# Mutations at the interface of a nanobody and a YCII-related protein

The target is a YCII-related domain-containing protein from Uliginosibacterium sp.

Target sequence: MKYYVIESHFEKPFETFGDIVPQHRAWLQAWYDKGVLLCSGPKSDKTGGMLVGRADDISAMQALIDGDPYHRNGLARYRIQEFDAVKKAAVLEAG

Starting nanobody, numbered sequentially along the chain: QVQLVESGGGLVQAGGSLRLSCAASGRAVSRLTMGWFRQAPGKEREFVAAIVAYSDSTYYADSVKGRFTISRDNAKNTVYLQMNSLKPEDTAVYYCAATKEVYIGRLRPSDLDYWGQGTQVTVSS

Backbone model:
């Protein structure tokens, strides 16, 4: 089990995203329901978002991103950083 | 230290084809996010194509989608750009570039750590 930080960068102003925003939020919820996403939210400078997830390997995270409505509509690009969670809060141990 | 060497540029007639090669050393191309960029005289360097580290996922600029194909050959430690249906507006210096980081989607020049010297592609009408 590997942990991932995904940083997204918006390619257009967020105000132009329209009805892609609720589609993106439904996509997020599906991956939360699968236990793959742990937390996510906008960056403080509003230029994109951050996601934290876990999976067996990076190809699962790449597949997750390929399904993001923001990605499919050319609205975002992403950087992925893998890490080993050698220490983690007790709530993550229960998973 | 990763080093990149492009080859395969030249003069070609409109509608023709050309394949660029980018030979890498210092790290396996399967563990690099790699891209092709191009720069026409007087213009900013622009993104052409990318292939993602640890996968075969690829991304293209709209202007080349359907005509250009990026691929990798792990045995030769080389990335290719197959350019078909070439147009005069494809005339530029083409650069191969790489990073150890994983990026999804188009690349910016600032995302890349290693750059080749460039190879000239000239498409005559």

All structures and outcomes here are computed predictions, and none rests on a measurement.

## CDR3 along the target's strand

The first variant changes E to L at position 101, in CDR3 of the starting nanobody, which serves as the baseline. The glutamate only grazes target R79. Predicted binding is reduced, and the mutation is dropped. The variant has no reliable modelled placement, but a purely nonpolar side chain may be a poor neighbour for the charged arginine.

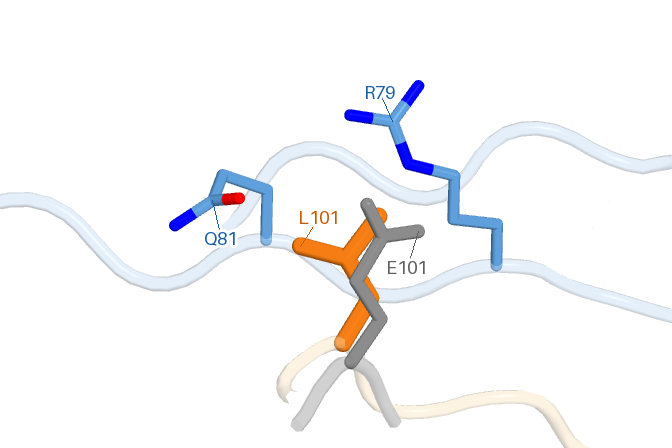
E to L at position 101, with the old side chain in gray, the new one in orange and target R79 and Q81 in blue. Dashes in these pictures mark polar contacts in a single prediction; only those that persist from model to model count as bonds in the text.

The next variant combines V to F at position 102 with I to V at position 104. Binder V102 rests against target I58 and I80, and binder I104 against target I65, Y78 and I80; their backbones hydrogen-bond to those of I80 and Y78, respectively. Predicted binding is greatly reduced, so the baseline stays. No dependable complex emerges to explain the loss, which cannot be assigned to either mutation alone.

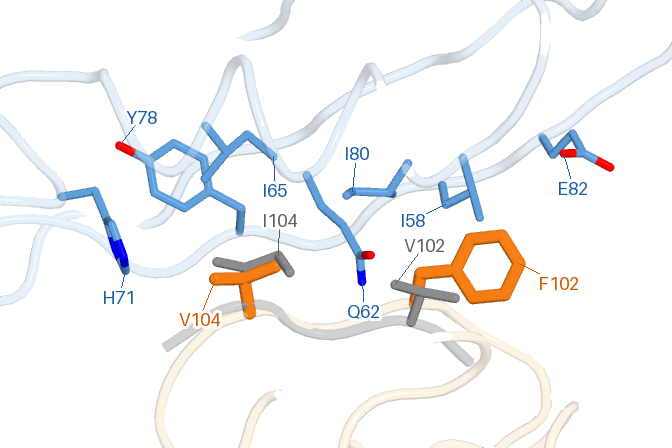
V to F at position 102 and I to V at position 104, with target I58, I65, Y78 and I80 among the residues drawn.

G to L at position 105 puts a branched side chain on a residue that lightly touches target H71. The result is a large reduction in predicted binding, and glycine is retained. The variant's position on the target is uncertain. The loop may lack room for a side chain here, or may need a backbone shape that glycine adopts most easily.

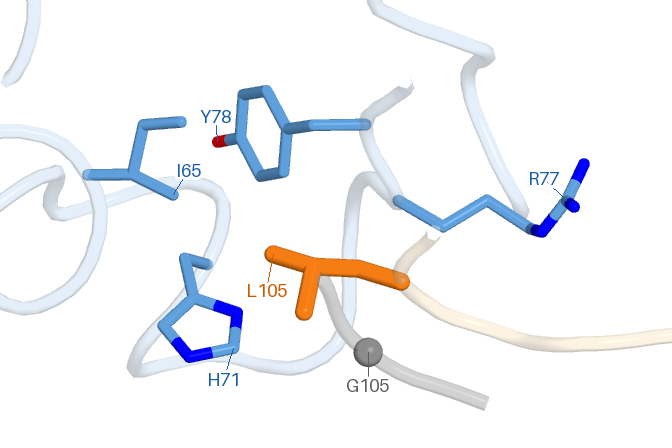
G to L at position 105, laid onto the baseline's pose, with target I65, H71, R77 and Y78.

## CDR2 beside target Q62

A to V at position 53 enlarges a CDR2 residue whose backbone hydrogen-bonds to Q62, in a helix of the target. Predicted binding is essentially unchanged, and the mutation is not carried forward. The valine makes no lasting contact with the target, which suggests that the original hydrogen bond contributes little.

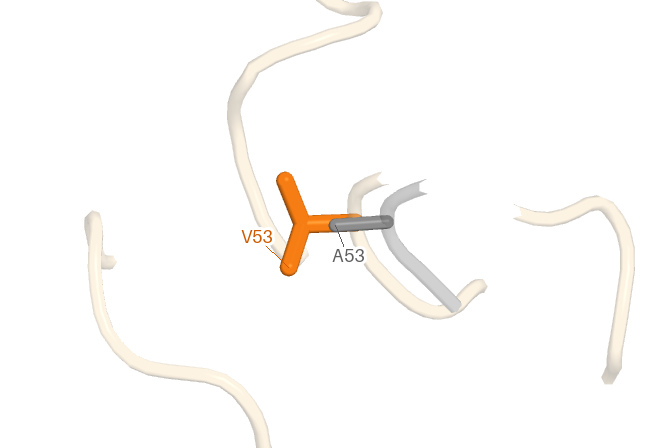
A to V at position 53, with no target residue near enough to be drawn.

S to K at position 55 replaces another hydrogen-bond partner of target Q62. This leaves predicted binding about the same, and serine stays. The lysine lies against Q62 and forms a salt bridge with target D66, while binder R106 gains contact with target E11. The new charge pair may merely offset the lost hydrogen bond and the cost of restraining a flexible side chain.

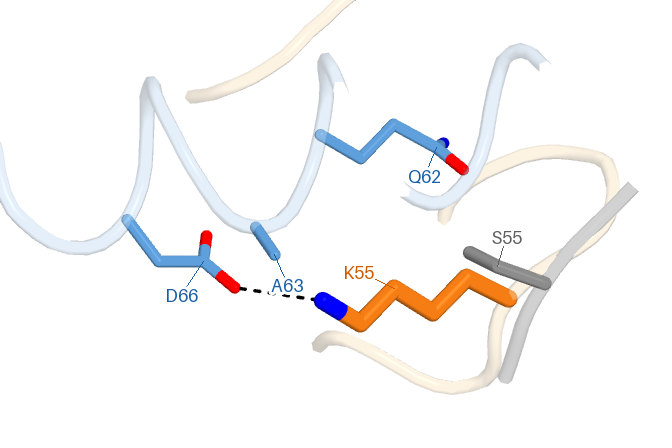
S to K at position 55, with target Q62, A63 and D66.

## Nonpolar and aromatic side chains of both loops

V to F at position 102 is now paired with R to L at position 108. Binder V102 contacts target I58 and I80, while binder R108 forms a salt bridge with target E11 and lies against the like-charged target R77. Predicted binding is improved, and this variant becomes the baseline.

Binder F102 keeps both isoleucine contacts and the backbone bond to I80. Binder L108 still touches R77 but gives up the salt bridge, and binder R106 now sits near R77. The larger ring may cover the nonpolar patch more fully, and leucine may ease repulsion at position 108, although the two contributions cannot be separated.

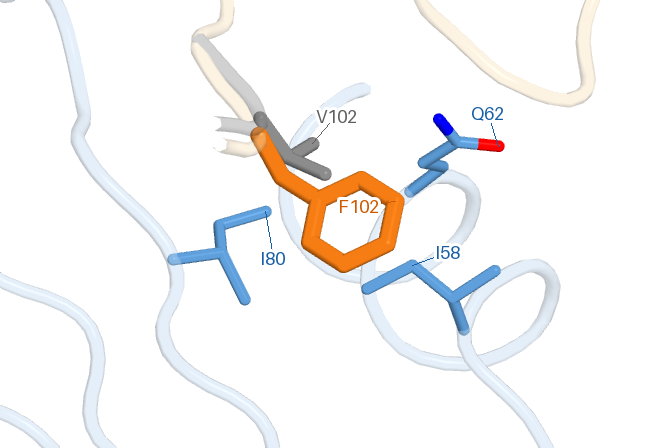
V to F at position 102, with target I58, Q62 and I80.

Two CDR2 tyrosines change together, Y to E at position 54 and Y to T at position 59. Their rings lean on target I58 and H71, respectively. There is no appreciable change in predicted binding, and neither mutation is kept. The glutamate only brushes target I58 and Q62, and the threonine scarcely reaches H71, so these ring contacts appear dispensable in this baseline.

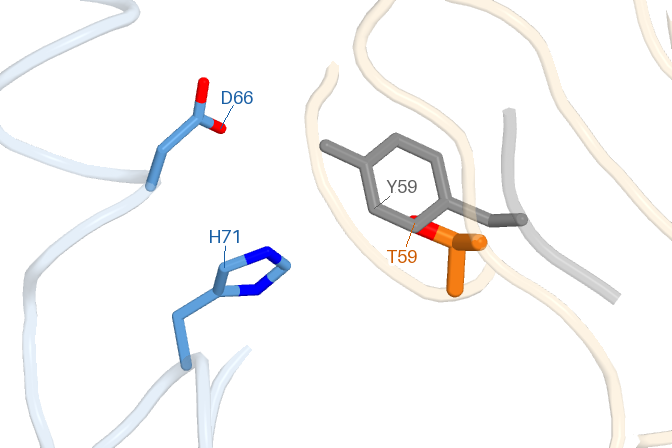
Y to T at position 59, with target D66 and H71.

V to A at position 52 trims a CDR2 residue in marginal contact with target Q62. The variant shows improved predicted binding and is adopted as the baseline. Alanine touches Q62 just as faintly, but binder S57 gains a hydrogen bond to target D66, and binder I104 loses contact with target I80. The benefit is probably indirect, with the smaller side chain letting CDR2 settle differently against the helical surface.

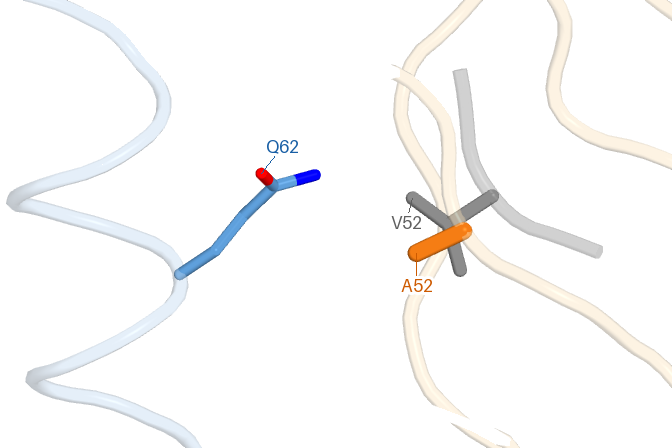
V to A at position 52, with target Q62.

## Around target E11, R77 and R79

The following variant carries Y to L at position 103 and R to S at position 106, both in CDR3. Binder Y103 lies against target R79, and binder R106 now forms a salt bridge with target E11 while sitting close to target R77. Predicted binding is sharply reduced, and both mutations are discarded.

The leucine still contacts R79, and the serine hydrogen-bonds to E11. Binder S55 and F102 gain contacts with target Q62, but binder S57 loses its bond to target D66. Losing the charge pair, the aromatic ring or both could account for the result.

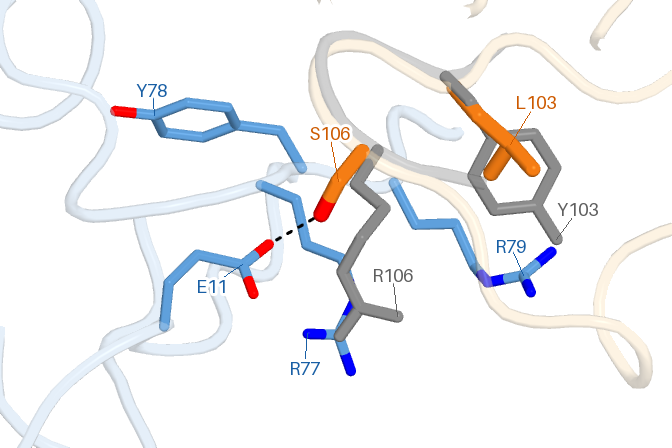
Y to L at position 103 and R to S at position 106, with target E11, R77, Y78 and R79.

Y to A at position 103, made alone, removes the ring that rests on target R79. Predicted binding is reduced, so tyrosine remains. Alanine still touches R79, which gains a salt bridge with binder D111, while binder I104 loses its packing against target Y78. A broad aromatic face probably supports the arginine better than a methyl group does, and may also steady the adjacent part of the loop.

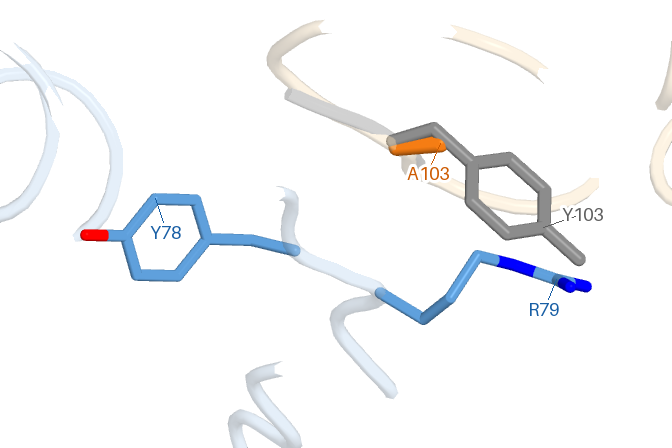
Y to A at position 103, with target Y78 and R79.

Y to H at position 54 comes together with L to S at position 108. Binder Y54 touches target I58 and makes a backbone hydrogen bond to target S59, while binder L108 sits against target R77. The pair greatly reduces predicted binding and is set aside.

Histidine keeps the I58 contact without the bond to S59, and serine hardly reaches R77. Binder S55 gains a hydrogen bond to target Q62, but binder R106 loses both its salt bridge with target E11 and its proximity to R77. Because position 54 tolerates glutamate in an earlier pair, a loosening around position 108 is a plausible cause, though neither mutation is tested alone.

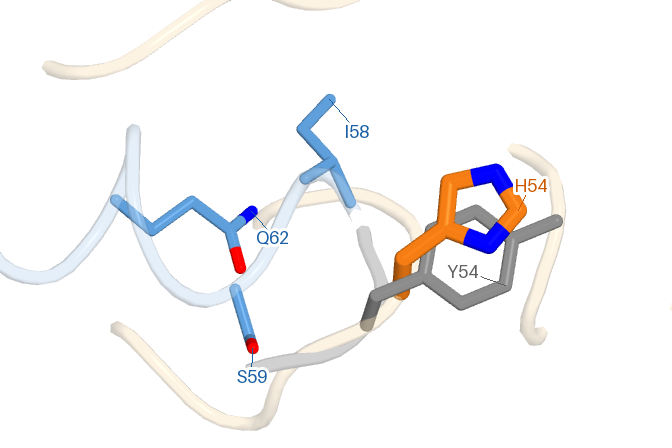
Y to H at position 54, with target I58, S59 and Q62.

R to Y at position 106 exchanges the arginine that pairs with target E11, near target R77, for a neutral ring. Predicted binding is strongly reduced, and the baseline keeps arginine. The complex cannot be modelled with confidence. A reasonable inference is that attraction to E11 is worth more than relief from the nearby positive charge, although the ring may also fit poorly.

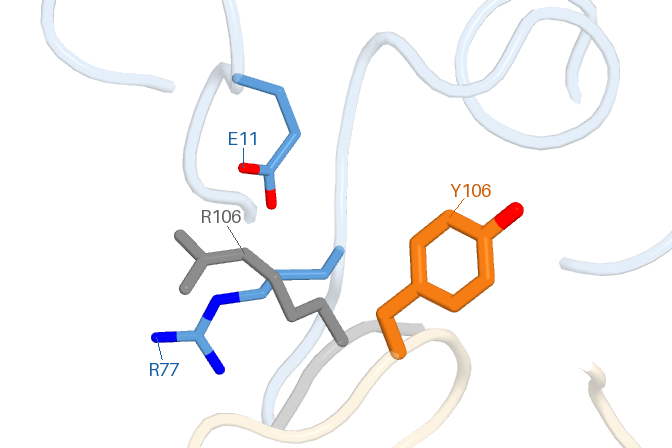
R to Y at position 106, with target E11 and R77.

## CDR3 between the target's helical and strand residues

I to V at position 104 is next made alone. In the current baseline the isoleucine contacts target Q62, I65, H71 and Y78, and shares a backbone hydrogen bond with Y78. Predicted binding is improved, making this variant the baseline.

Valine preserves all of those contacts. In CDR2, binder S55 gains a hydrogen bond to target Q62 as binder A53 loses its own, and binder Y59 now touches and hydrogen-bonds to target D66. The shorter side chain may let CDR2 sit more favorably on the target. F102 and V104 together greatly reduce predicted binding in the starting sequence, so their effect appears to depend on A52, L108 or both.

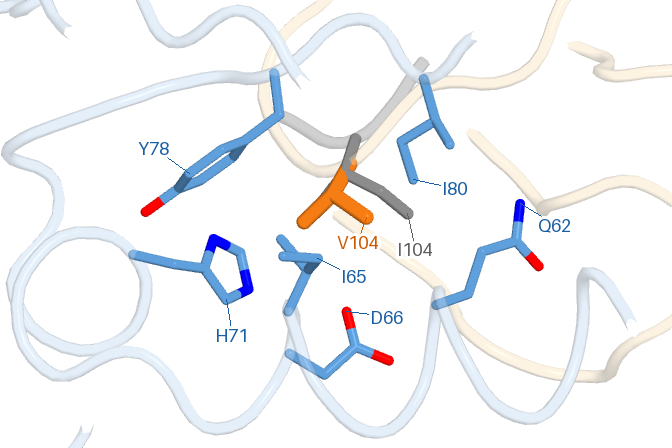
I to V at position 104, with target Q62, I65, D66, H71, Y78 and I80.

Another variant joins S to G at position 55 with R to D at position 106. The serine hydrogen-bonds to target Q62, and the arginine pairs with target E11 while lying against target R77. A large reduction in predicted binding follows, and the baseline stands. No trustworthy placement is found. Aspartate would be expected to repel E11, in keeping with the other losses at position 106, but the glycine may contribute too.

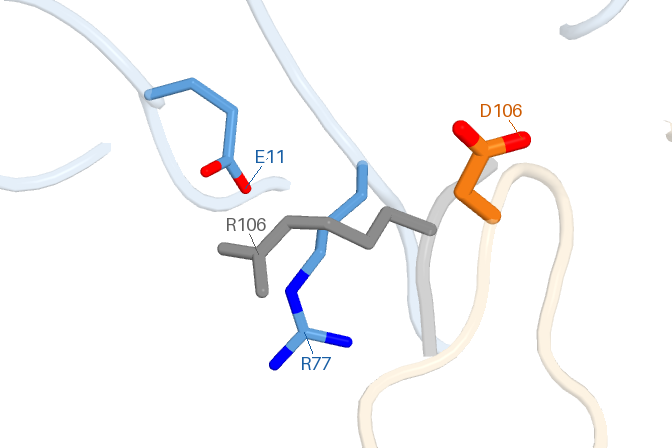
R to D at position 106, with target E11 and R77.

G to S at position 105 adds a small polar side chain where glycine skims target H71. Predicted binding is greatly reduced, and the mutation is rejected. The variant has no well-defined modelled complex. That so small an addition is this costly points to a tight space or a backbone conformation suited to glycine.

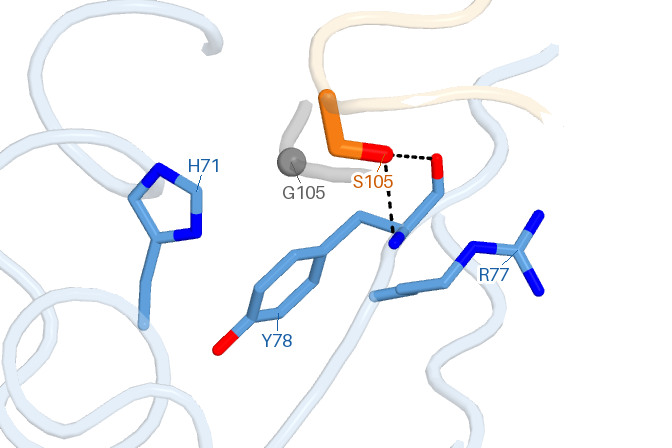
G to S at position 105, with target H71, R77 and Y78.

G to Q at position 105 places a longer, flexible polar group at the same slight contact with target H71. Here too predicted binding is heavily reduced, with no reliable placement, and glycine stays. Leucine, serine and glutamine differ in size and polarity yet fare alike, so the likely problem is having a side chain at all.

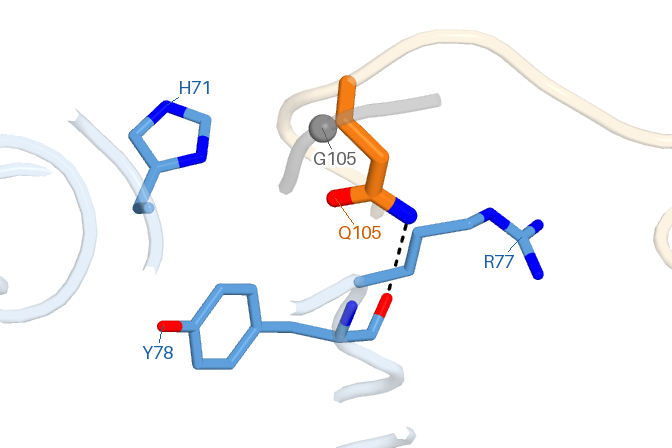
G to Q at position 105, with target H71, R77 and Y78.

E to H at position 101 replaces a glutamate that, in this baseline, forms a salt bridge with target R79. Predicted binding is about unchanged, and glutamate is retained. Histidine makes only glancing contact with R79, so the salt bridge seems inessential. Given the reduction with leucine in the starting sequence, polarity may matter more here than negative charge.

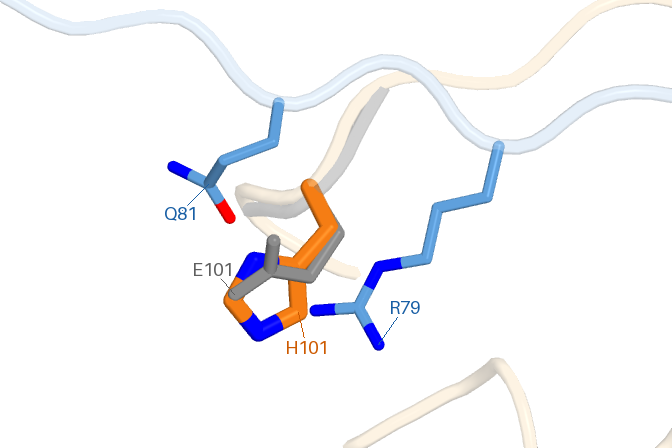
E to H at position 101, with target R79 and Q81.

## The whole interface

The best design carries V to A at position 52, V to F at position 102, I to V at position 104 and R to L at position 108. Its predicted binding is greatly improved over the start, and its interface is modelled with confidence.

Final sequence: QVQLVESGGGLVQAGGSLRLSCAASGRAVSRLTMGWFRQAPGKEREFVAAIAAYSDSTYYADSVKGRFTISRDNAKNTVYLQMNSLKPEDTAVYYCAATKEFYVGRLLPSDLDYWGQGTQVTVSS

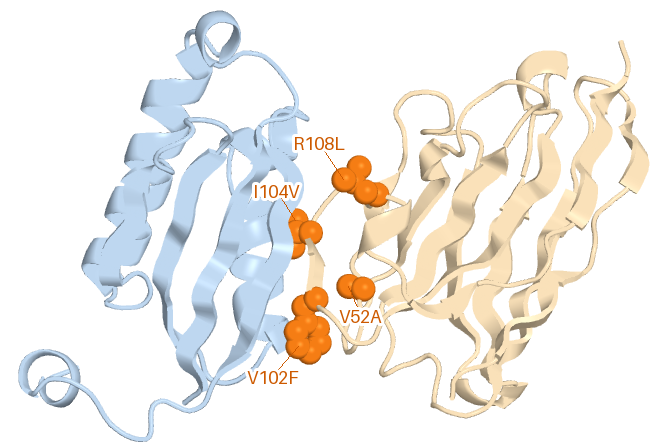
The final complex, with the target in pale blue, the binder in pale orange and the side chains that differ from the start as orange spheres.

The predictions favor a binder whose CDR3 pairs its backbone with the target's strand at Y78 and I80 and supplies nonpolar side chains of suitable size. Binder F102 covers target I58 and I80, and the compact V104 fits among target Q62, I65, H71 and Y78, a combination favored in the presence of A52 and L108. Around this core, the preferred binder residues are tyrosine at 103 against target R79, glycine at 105, arginine at 106 for target E11, and leucine at 108 against target R77. Position 101 accepts either of the polar residues examined.

In CDR2, the predictions favor a small residue at 52, and the best design has hydrogen bonds from binder S55 to target Q62 and from binder S57 and Y59 to target D66. This loop otherwise appears more tolerant than CDR3. The changes to avoid, on these predictions, are adding a side chain at 105, replacing the arginine at 106, removing the ring at 103, placing leucine at 101 and, less certainly, shrinking 108 to a small polar residue.